# Antibody Fv variants against NAD(P)H-dependent oxidoreductase subunit E

The target was NAD(P)H-dependent oxidoreductase subunit E from Pseudomonadota.

Target sequence: MSDIAKPTMAAYDRYVLVCAGKNCTHHGEGPALYEELKTKLKQLGLTEGKIVIKRGKVHCFGVCTAGPLLCVQPDGVWYYAVDSERLDKIIDMHLIGGQPVTEWVFHQGPRCHA

Starting Fv, numbered sequentially along each chain: VH: QVQLQESGPGLVKPSETLSLTCTVSGFKGPPNFKHWVRQAPGKGLEWLGVIHKYAPPQYNTPFTSRLTISVDTSKNQFSLKLSSVTAADTAVYYCARQELGALAHWGQGTLVTVSS VL: EIVLTQSPDFQSVTPKEKVTITCRASQSVSDKLHWYQQKPDQSPKLLIKHASTLESGIPSRFSGSGSGTDFTLTINSLEAEDAATYYCQQTYSYPYTFGQGTKLEIK

Co-folded model of the target and the binder:
Amino acid sequence: MSDIAKPTMAAYDRYVLVCAGKNCTHHGEGPALYEELKTKLKQLGLTEGKIVIKRGKVHCFGVCTAGPLLCVQPDGVWYYAVDSERLDKIIDMHLIGGQPVTEWVFHQGPRCHA
Amino acid sequence: QVQLQESGPGLVKPSETLSLTCTVSGFKGPPNFKHWVRQAPGKGLEWLGVIHKYAPPQYNTPFTSRLTISVDTSKNQFSLKLSSVTAADTAVYYCARQELGALAHWGQGTLVTVSS
Amino acid sequence: EIVLTQSPDFQSVTPKEKVTITCRASQSVSDKLHWYQQKPDQSPKLLIKHASTLESGIPSRFSGSGSGTDFTLTINSLEAEDAATYYCQQTYSYPYTFGQGTKLEIK
Repeated sequence: MSDIAKPTMAAYDRYVLVCAGKNCTHHGEGPALYEELKTKLKQLGLTEGKIVIKRGKVHCFGVCTAGPLLCVQPDGVWYYAVDSERLDKIIDMHLIGGQPVTEWVFHQGPRCHA
Repeated sequence: QVQLQESGPGLVKPSETLSLTCTVSGFKGPPNFKHWVRQAPGKGLEWLGVIHKYAPPQYNTPFTSRLTISVDTSKNQFSLKLSSVTAADTAVYYCARQELGALAHWGQGTLVTVSS
Repeated sequence: EIVLTQSPDFQSVTPKEKVTITCRASQSVSDKLHWYQQKPDQSPKLLIKHASTLESGIPSRFSGSGSGTDFTLTINSLEAEDAATYYCQQTYSYPYTFGQGTKLEIK
């Protein structure tokens, strides 16, 4: 324990989490979206270099409807009903461009005042 | 490395239309936000507008009636048209590409002079 | 529209000194405030994004701070090549706007 070096993390710009649980969707759309995200980020060169997007999947966000659900951190932006087409737009406009696709945002937080 | 280059006539007569094209090269990734900014001689930077494949263009307020920004994805180009120009439109015009919310890549700029 | 007011408009400075430039927004822009450097006859160059994040390739003597309405660009040990005009820009809401610029010259 005392000999374990503290790990380091390379710089990154955004972290994207996808709900892969069964309560957000009913036919595996969450896990499928995560795999699509992973593939697209690699193909676009967004896993290393000037713009670095990390991704992960979670079992549940505690929001059990209108999946697939996806959030972008540290922005605190939460998207609903994300299919392949919406994923492309989110990658383009938000992850690369820095501009959330507000049409599909259902929450921005941690606390929302407007 | 992304490179942008403005092109178009350097001299435009008053009341005519200023037309410029920006050619993007070096990175052929997904569409991004593309901007036009200008700078009158000895003056500061003035944002003109932005265009994206997936969003309607946005224009700075004084230019909404005269400015059109368009994109030609097949040529990796976007353009600016500013109608009814006057001497006040004489400026260096820059195209720029947005990354992570900021204008990370700029063209070299092109001077457009409005003179009879 | 959000007006950005820079201070000072002009400053003549001695090499190796610390330089501070401020940008005040007429309403909150959160952290959507960016800084650019423009040398004579050159295009603007991005220095700082989102108030405090240094752009890749920019020397560490440059730093930014602030959020909301009050922002600061600092050059901790001025070099001769830092003589330029500096602009802040907000991207919080359309229309995007620039500050009027701050010109730095070397004594």

All structures and effects on binding were computed, not measured.

## Design 1: VH H52M and Q98L

VH H52, in CDR-H2, rested against target M93, while VH Q98, in CDR-H3, hydrogen-bonded to the backbone of target G97. With methionine and leucine in their places, predicted binding was much weaker, and the starting Fv remained the parent sequence. No reliable binding pose emerged. Leucine cannot reproduce glutamine's side-chain hydrogen bond, but either swap could have caused the loss.

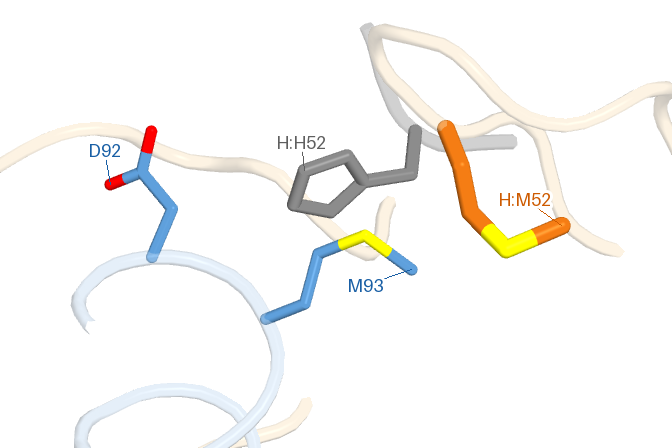
VH H52M is overlaid on the parent pose near target D92 and M93, with the old side chain gray, the new one orange and target residues blue. These views use one predicted model apiece and draw its polar contacts as dashes; the discussion ignores those that don't recur across predictions.

## Design 2: VH L100Y

VH L100, in CDR-H3, lay against target D13 and I51 and shared a main-chain hydrogen bond with target I96. The swap to tyrosine was strongly disfavored by the calculation. The Fv could not be placed with confidence, perhaps because the long, rigid side chain did not fit where leucine had.

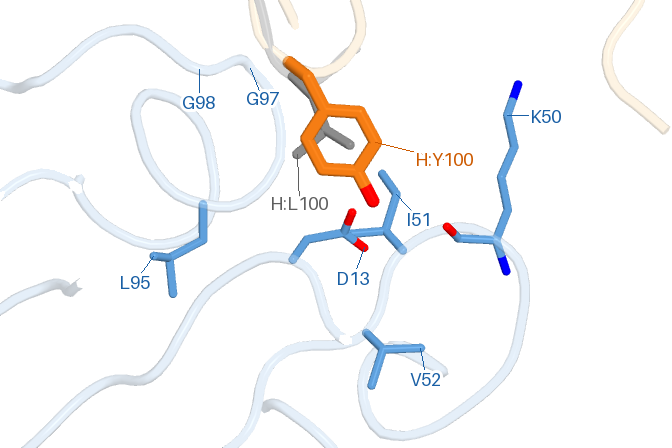
VH L100Y is superimposed on the parent pose beside target D13, K50 and I51.

## Design 3: VH F33Y

This swap added a hydroxyl to VH F33, a CDR-H1 residue touching target M93, G97 and Q99. It was predicted to diminish binding and was not kept. The new contacts were uncertain, but burying a hydroxyl without a hydrogen-bond partner could explain the cost.

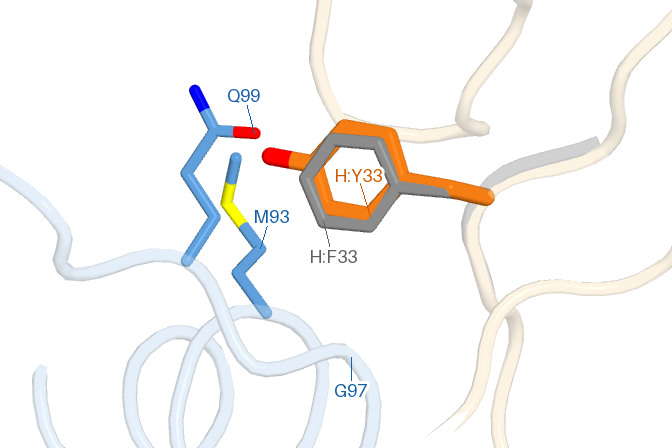
VH F33Y is shown with target M93, G97 and Q99.

## Design 4: VH P31Y and L100Y

Tyrosines replaced VH P31, which met target D92 from CDR-H1, and VH L100, which contacted target D13, I51 and I96. The design was predicted to bind far more weakly than the parent sequence and had no dependable pose. Since VH L100Y alone had carried a large penalty, the result said little about VH P31Y.

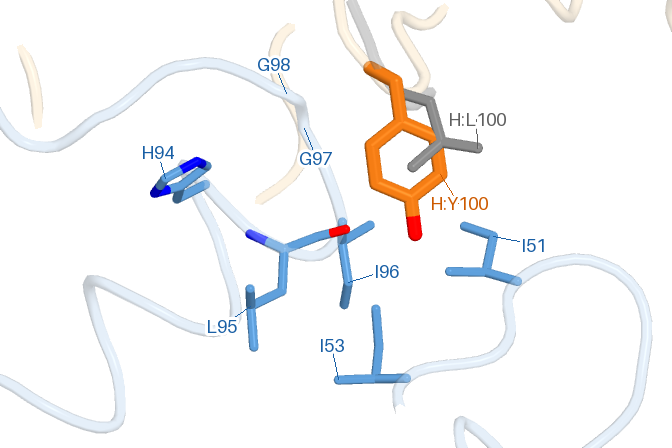
VH L100Y is overlaid on the parent pose near target I51, L95 and I96.

## Design 5: VH L100H

Histidine took the place of the leucine beside target D13 and I51. This swap was predicted to be highly deleterious and left the pose unresolved. Histidine is smaller than tyrosine, suggesting that polarity or a flat ring shape mattered as well as bulk.

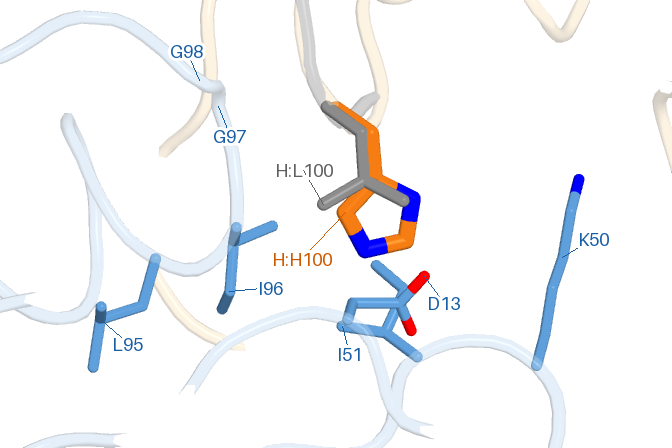
VH L100H is laid over the parent pose with target D13, I51 and I96.

## Design 6: VH F33R

The VH F33 ring, lying against target M93, G97 and Q99, gave way to arginine. Predicted binding was much weaker, and no trustworthy complex was obtained. Together with VH F33Y, this suggested that the surface around target M93 preferred a nonpolar partner, with a charge costing more than a hydroxyl.

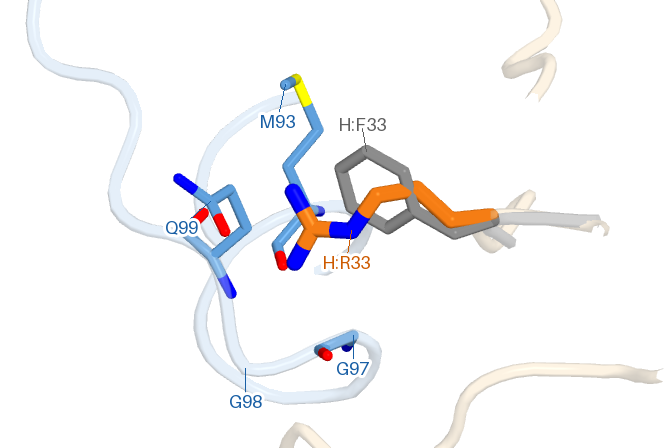
VH F33R is superimposed on the parent pose near target M93, G97 and Q99.

## Design 7: VH P30Y and E99Y

VH P30, in CDR-H1, touched target L44, D92 and I96. VH E99, in CDR-H3, formed a salt bridge with target K50 and leaned on target I51. Swapping both for tyrosine was predicted to diminish binding sharply, so the parent sequence stood. The pose was uncertain, and a lost charge pair could not be distinguished from crowding in CDR-H1 as the cause.

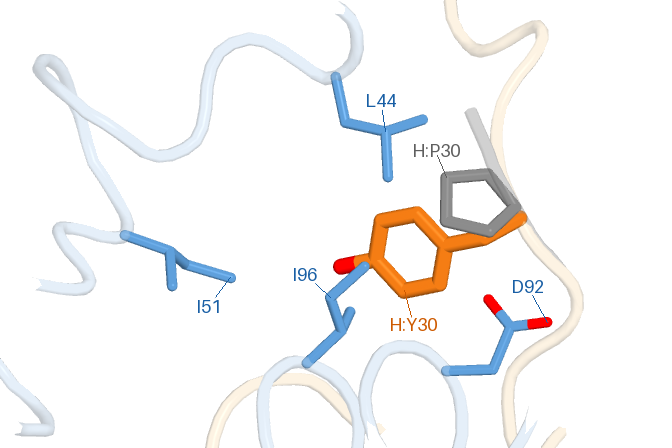
VH P30Y is overlaid on the parent pose beside target L44, D92 and I96.

## Design 8: VH H52N

VH H52, the CDR-H2 neighbor of target M93, became the smaller asparagine. This design was predicted to bind more tightly and became the parent sequence.

VH N52 itself made no consistent contact with the target. However, VH Y54 gained a hydrogen bond to target D92, while VH P30 lost its packing against target L44 and I96. The benefit may therefore have been indirect, with removal of the ring letting nearby loops settle differently against the target helix.

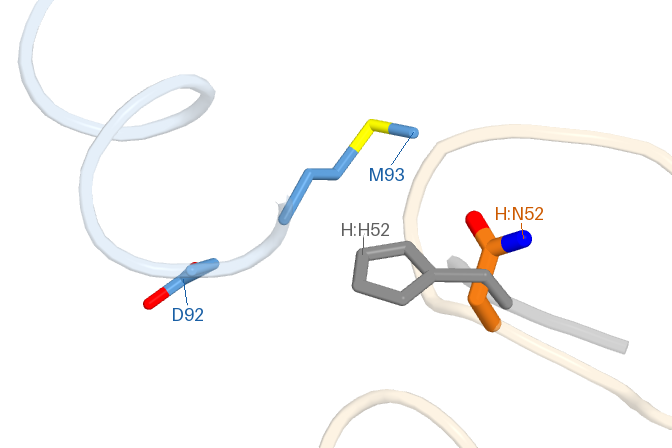
VH H52N is shown with target D92 and M93.

## Design 9: VH K28L and L100R

Leucine replaced VH K28, a CDR-H1 residue that only grazed target L44 and G45, and arginine replaced VH L100 beside target D13 and I51. The pair was heavily disfavored by the calculation and was dropped. No credible pose resulted. Although arginine might have paired with target D13, it probably suited the nonpolar I51 poorly. A contribution from VH K28L could not be excluded.

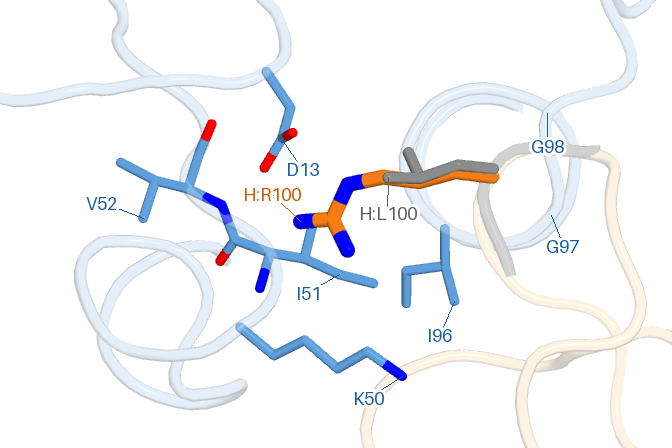
VH L100R is laid over the parent pose near target D13, K50 and I51.

## Design 10: VH G29Y

VH G29, in CDR-H1, had no side chain and no persistent target contact. Tyrosine at this position was predicted to boost binding, and it joined VH H52N in the parent sequence.

The new ring settled against target L46 and I96, and VH K53 gained a salt bridge with target D92. Tyrosine probably helped by covering hydrophobic surface that glycine could not reach, including target I96, which VH P30 had left in design 8.

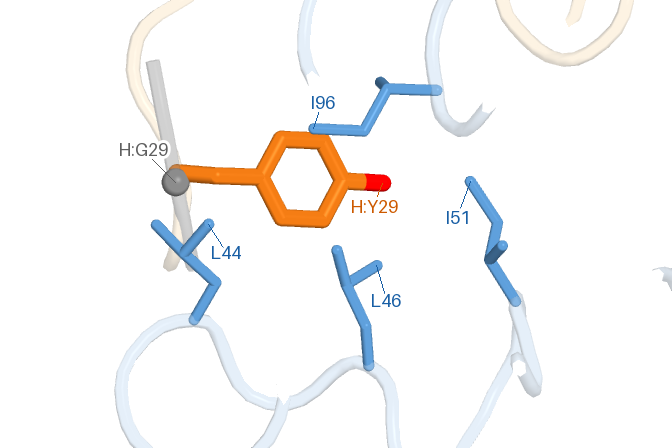
VH G29Y is shown among target L44, L46, I51 and I96.

## Design 11: VH P31A and N32G

Two adjacent CDR-H1 residues were made smaller. VH P31 by now had no stable target contact, whereas VH N32 lay against target D92. With alanine and glycine, predicted binding was much stronger, and both swaps were carried forward.

VH A31 only brushed target D92, but the backbone of VH G32 hydrogen-bonded to it. VH Y29 also gained packing and a hydrogen bond with that aspartate, and VH K28 came to rest on target L44. In exchange, target D92 lost its salt bridge with VH K53 and its hydrogen bond with VH Y54, which also left target M93. Removing a proline and introducing a glycine plausibly freed the loop to fit around the aspartate, although neither swap was tested alone.

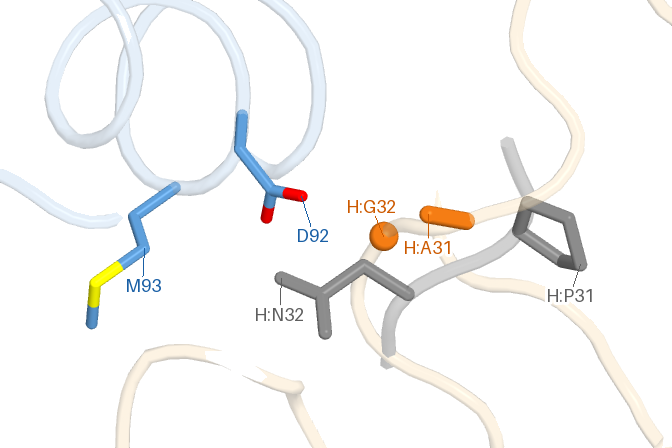
VH P31A and N32G are shown beside target D92 and M93.

## Design 12: VH L100F

VH L100, still against target D13 and I51, was swapped for phenylalanine. The design was predicted to bind more weakly, so leucine stayed. Phenylalanine kept both contacts and the main-chain hydrogen bond to target I96, but VL Y94 lost a hydrogen bond to target Q99. The local contacts did not explain the decline, though a ring may have fitted less well than a branched chain and shifted the Fv.

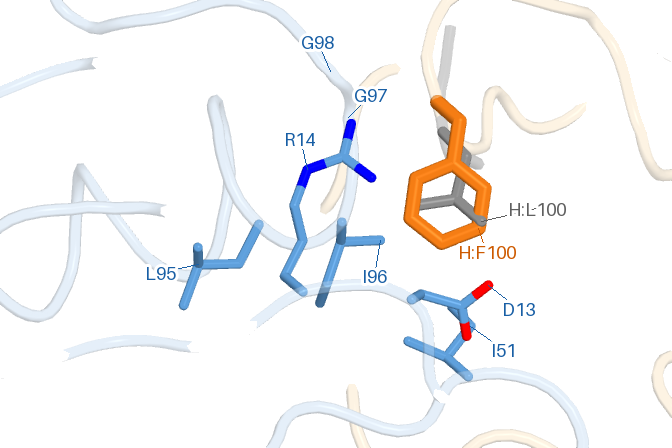
VH L100F is shown with target D13, I51 and I96.

## Design 13: VH Y54D and Q98T

VH Y54, in CDR-H2, spanned target D88, K89 and D92, and VH Q98 still hydrogen-bonded to the backbone of target G97. Swapping them for aspartate and threonine was predicted to be severely deleterious, and neither swap was kept. No reliable pose was found. Aspartate may have been repelled by the two target carboxylates, and threonine may have been too short for the hydrogen bond, but these effects were not separated.

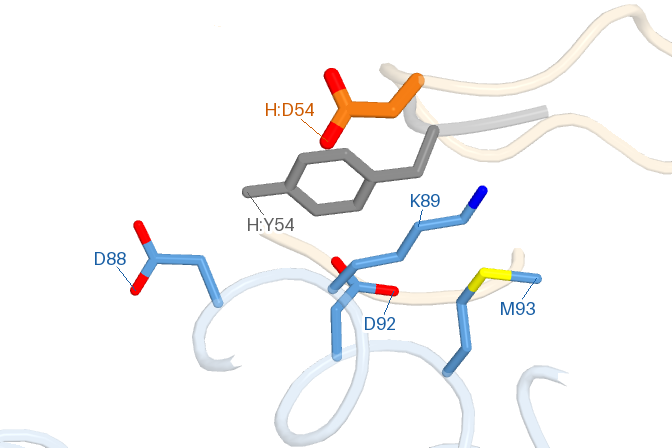
VH Y54D is overlaid on the parent pose near target D88, K89 and D92.

## Design 14: VH E99I

Isoleucine replaced VH E99, which paired with target K50 and touched target I51. Predicted binding was far weaker than for the parent sequence. Isoleucine retained the I51 contact but could not form the salt bridge. VH K28 also lost target L44, and VH Y29 lost its packing and hydrogen bond with target D92, suggesting that the charge pair helped position the wider interface.

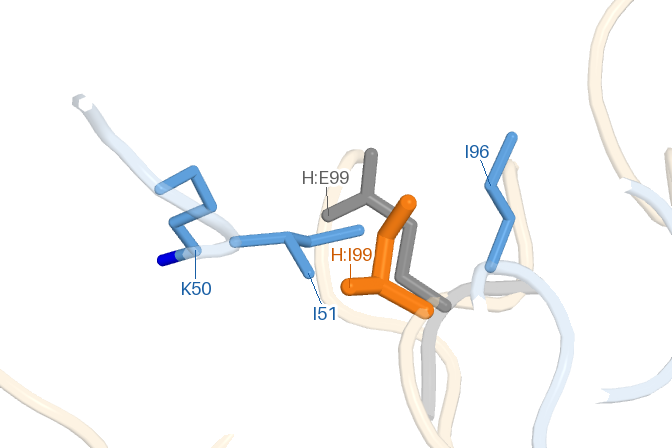
VH E99I is shown beside target K50, I51 and I96.

## Design 15: VH K28R and VL Y96T

VH K28, resting on target L44, became arginine, and VL Y96, hydrogen-bonded to target Q99 from CDR-L3, became threonine. The combination was disfavored by the calculation and was not adopted. Arginine hydrogen-bonded to the backbone of target K42 and Q43 and touched target G45, whereas threonine made no lasting contact. Losing the bond to target Q99 may have outweighed the new contacts, though neither swap was isolated.

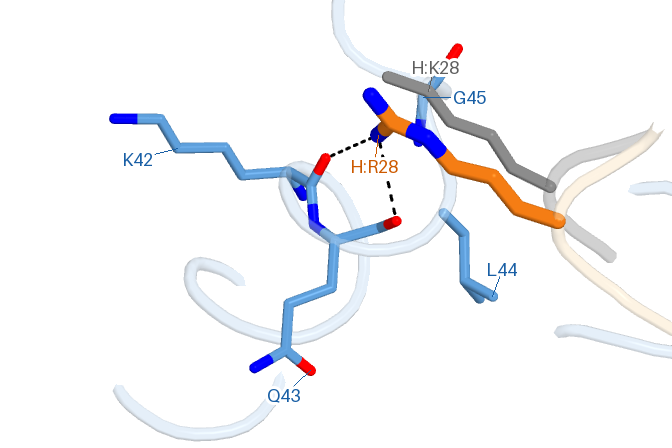
VH K28R is shown with target K42, Q43, L44 and G45.

## The resulting Fv and the target's preferences

Design 11 ranked highest overall. It carried VH G29Y, P31A, N32G and H52N, and was predicted to bind much more tightly than the starting Fv, with a confidently modelled interface.

Final sequence: VH: QVQLQESGPGLVKPSETLSLTCTVSGFKYPAGFKHWVRQAPGKGLEWLGVINKYAPPQYNTPFTSRLTISVDTSKNQFSLKLSSVTAADTAVYYCARQELGALAHWGQGTLVTVSS VL: EIVLTQSPDFQSVTPKEKVTITCRASQSVSDKLHWYQQKPDQSPKLLIKHASTLESGIPSRFSGSGSGTDFTLTINSLEAEDAATYYCQQTYSYPYTFGQGTKLEIK

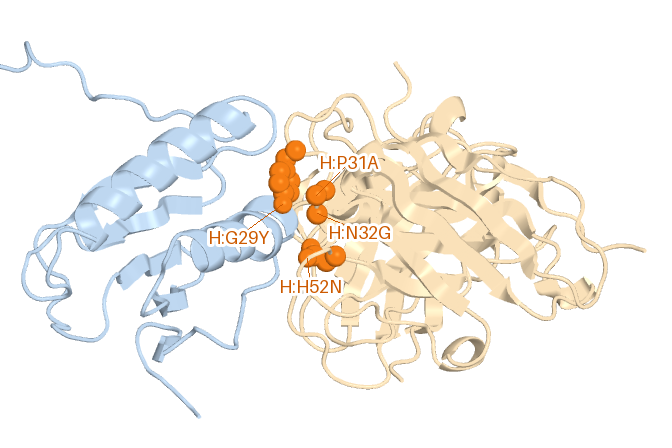
The whole final complex is shown with the target pale blue, the Fv pale orange and side chains differing from the start as orange spheres.

The predictions favored a CDR-H3 with an acidic residue at VH 99 to pair with target K50, supported by VL E55, and leucine at VH 100 against target D13 and I51. VH Q98 and the main chain of VH L100 and G101 supplied hydrogen bonds to the target backbone at I96 and G97.

Elsewhere they favored aromatic packing: tyrosine at VH 29 against target L44, D92 and I96, and phenylalanine at VH 33 against target M93 and Q99, with VH Y54 retained over target D88, K89 and D92. Small residues were preferred as a pair at VH 31 and 32, as was asparagine at VH 52. In the final model, VH Y29, G32 and N52 all hydrogen-bonded to target D92, while VL Y94 and Y96 did so to target Q99.

The predictions argued against rings at VH 100, added polarity at VH 33 and loss of the VH 99 charge. Less certainly, because the evidence came from paired swaps, they also disfavored arginine at VH 100, an acid at VH 54, and replacing VH Q98 or VL Y96.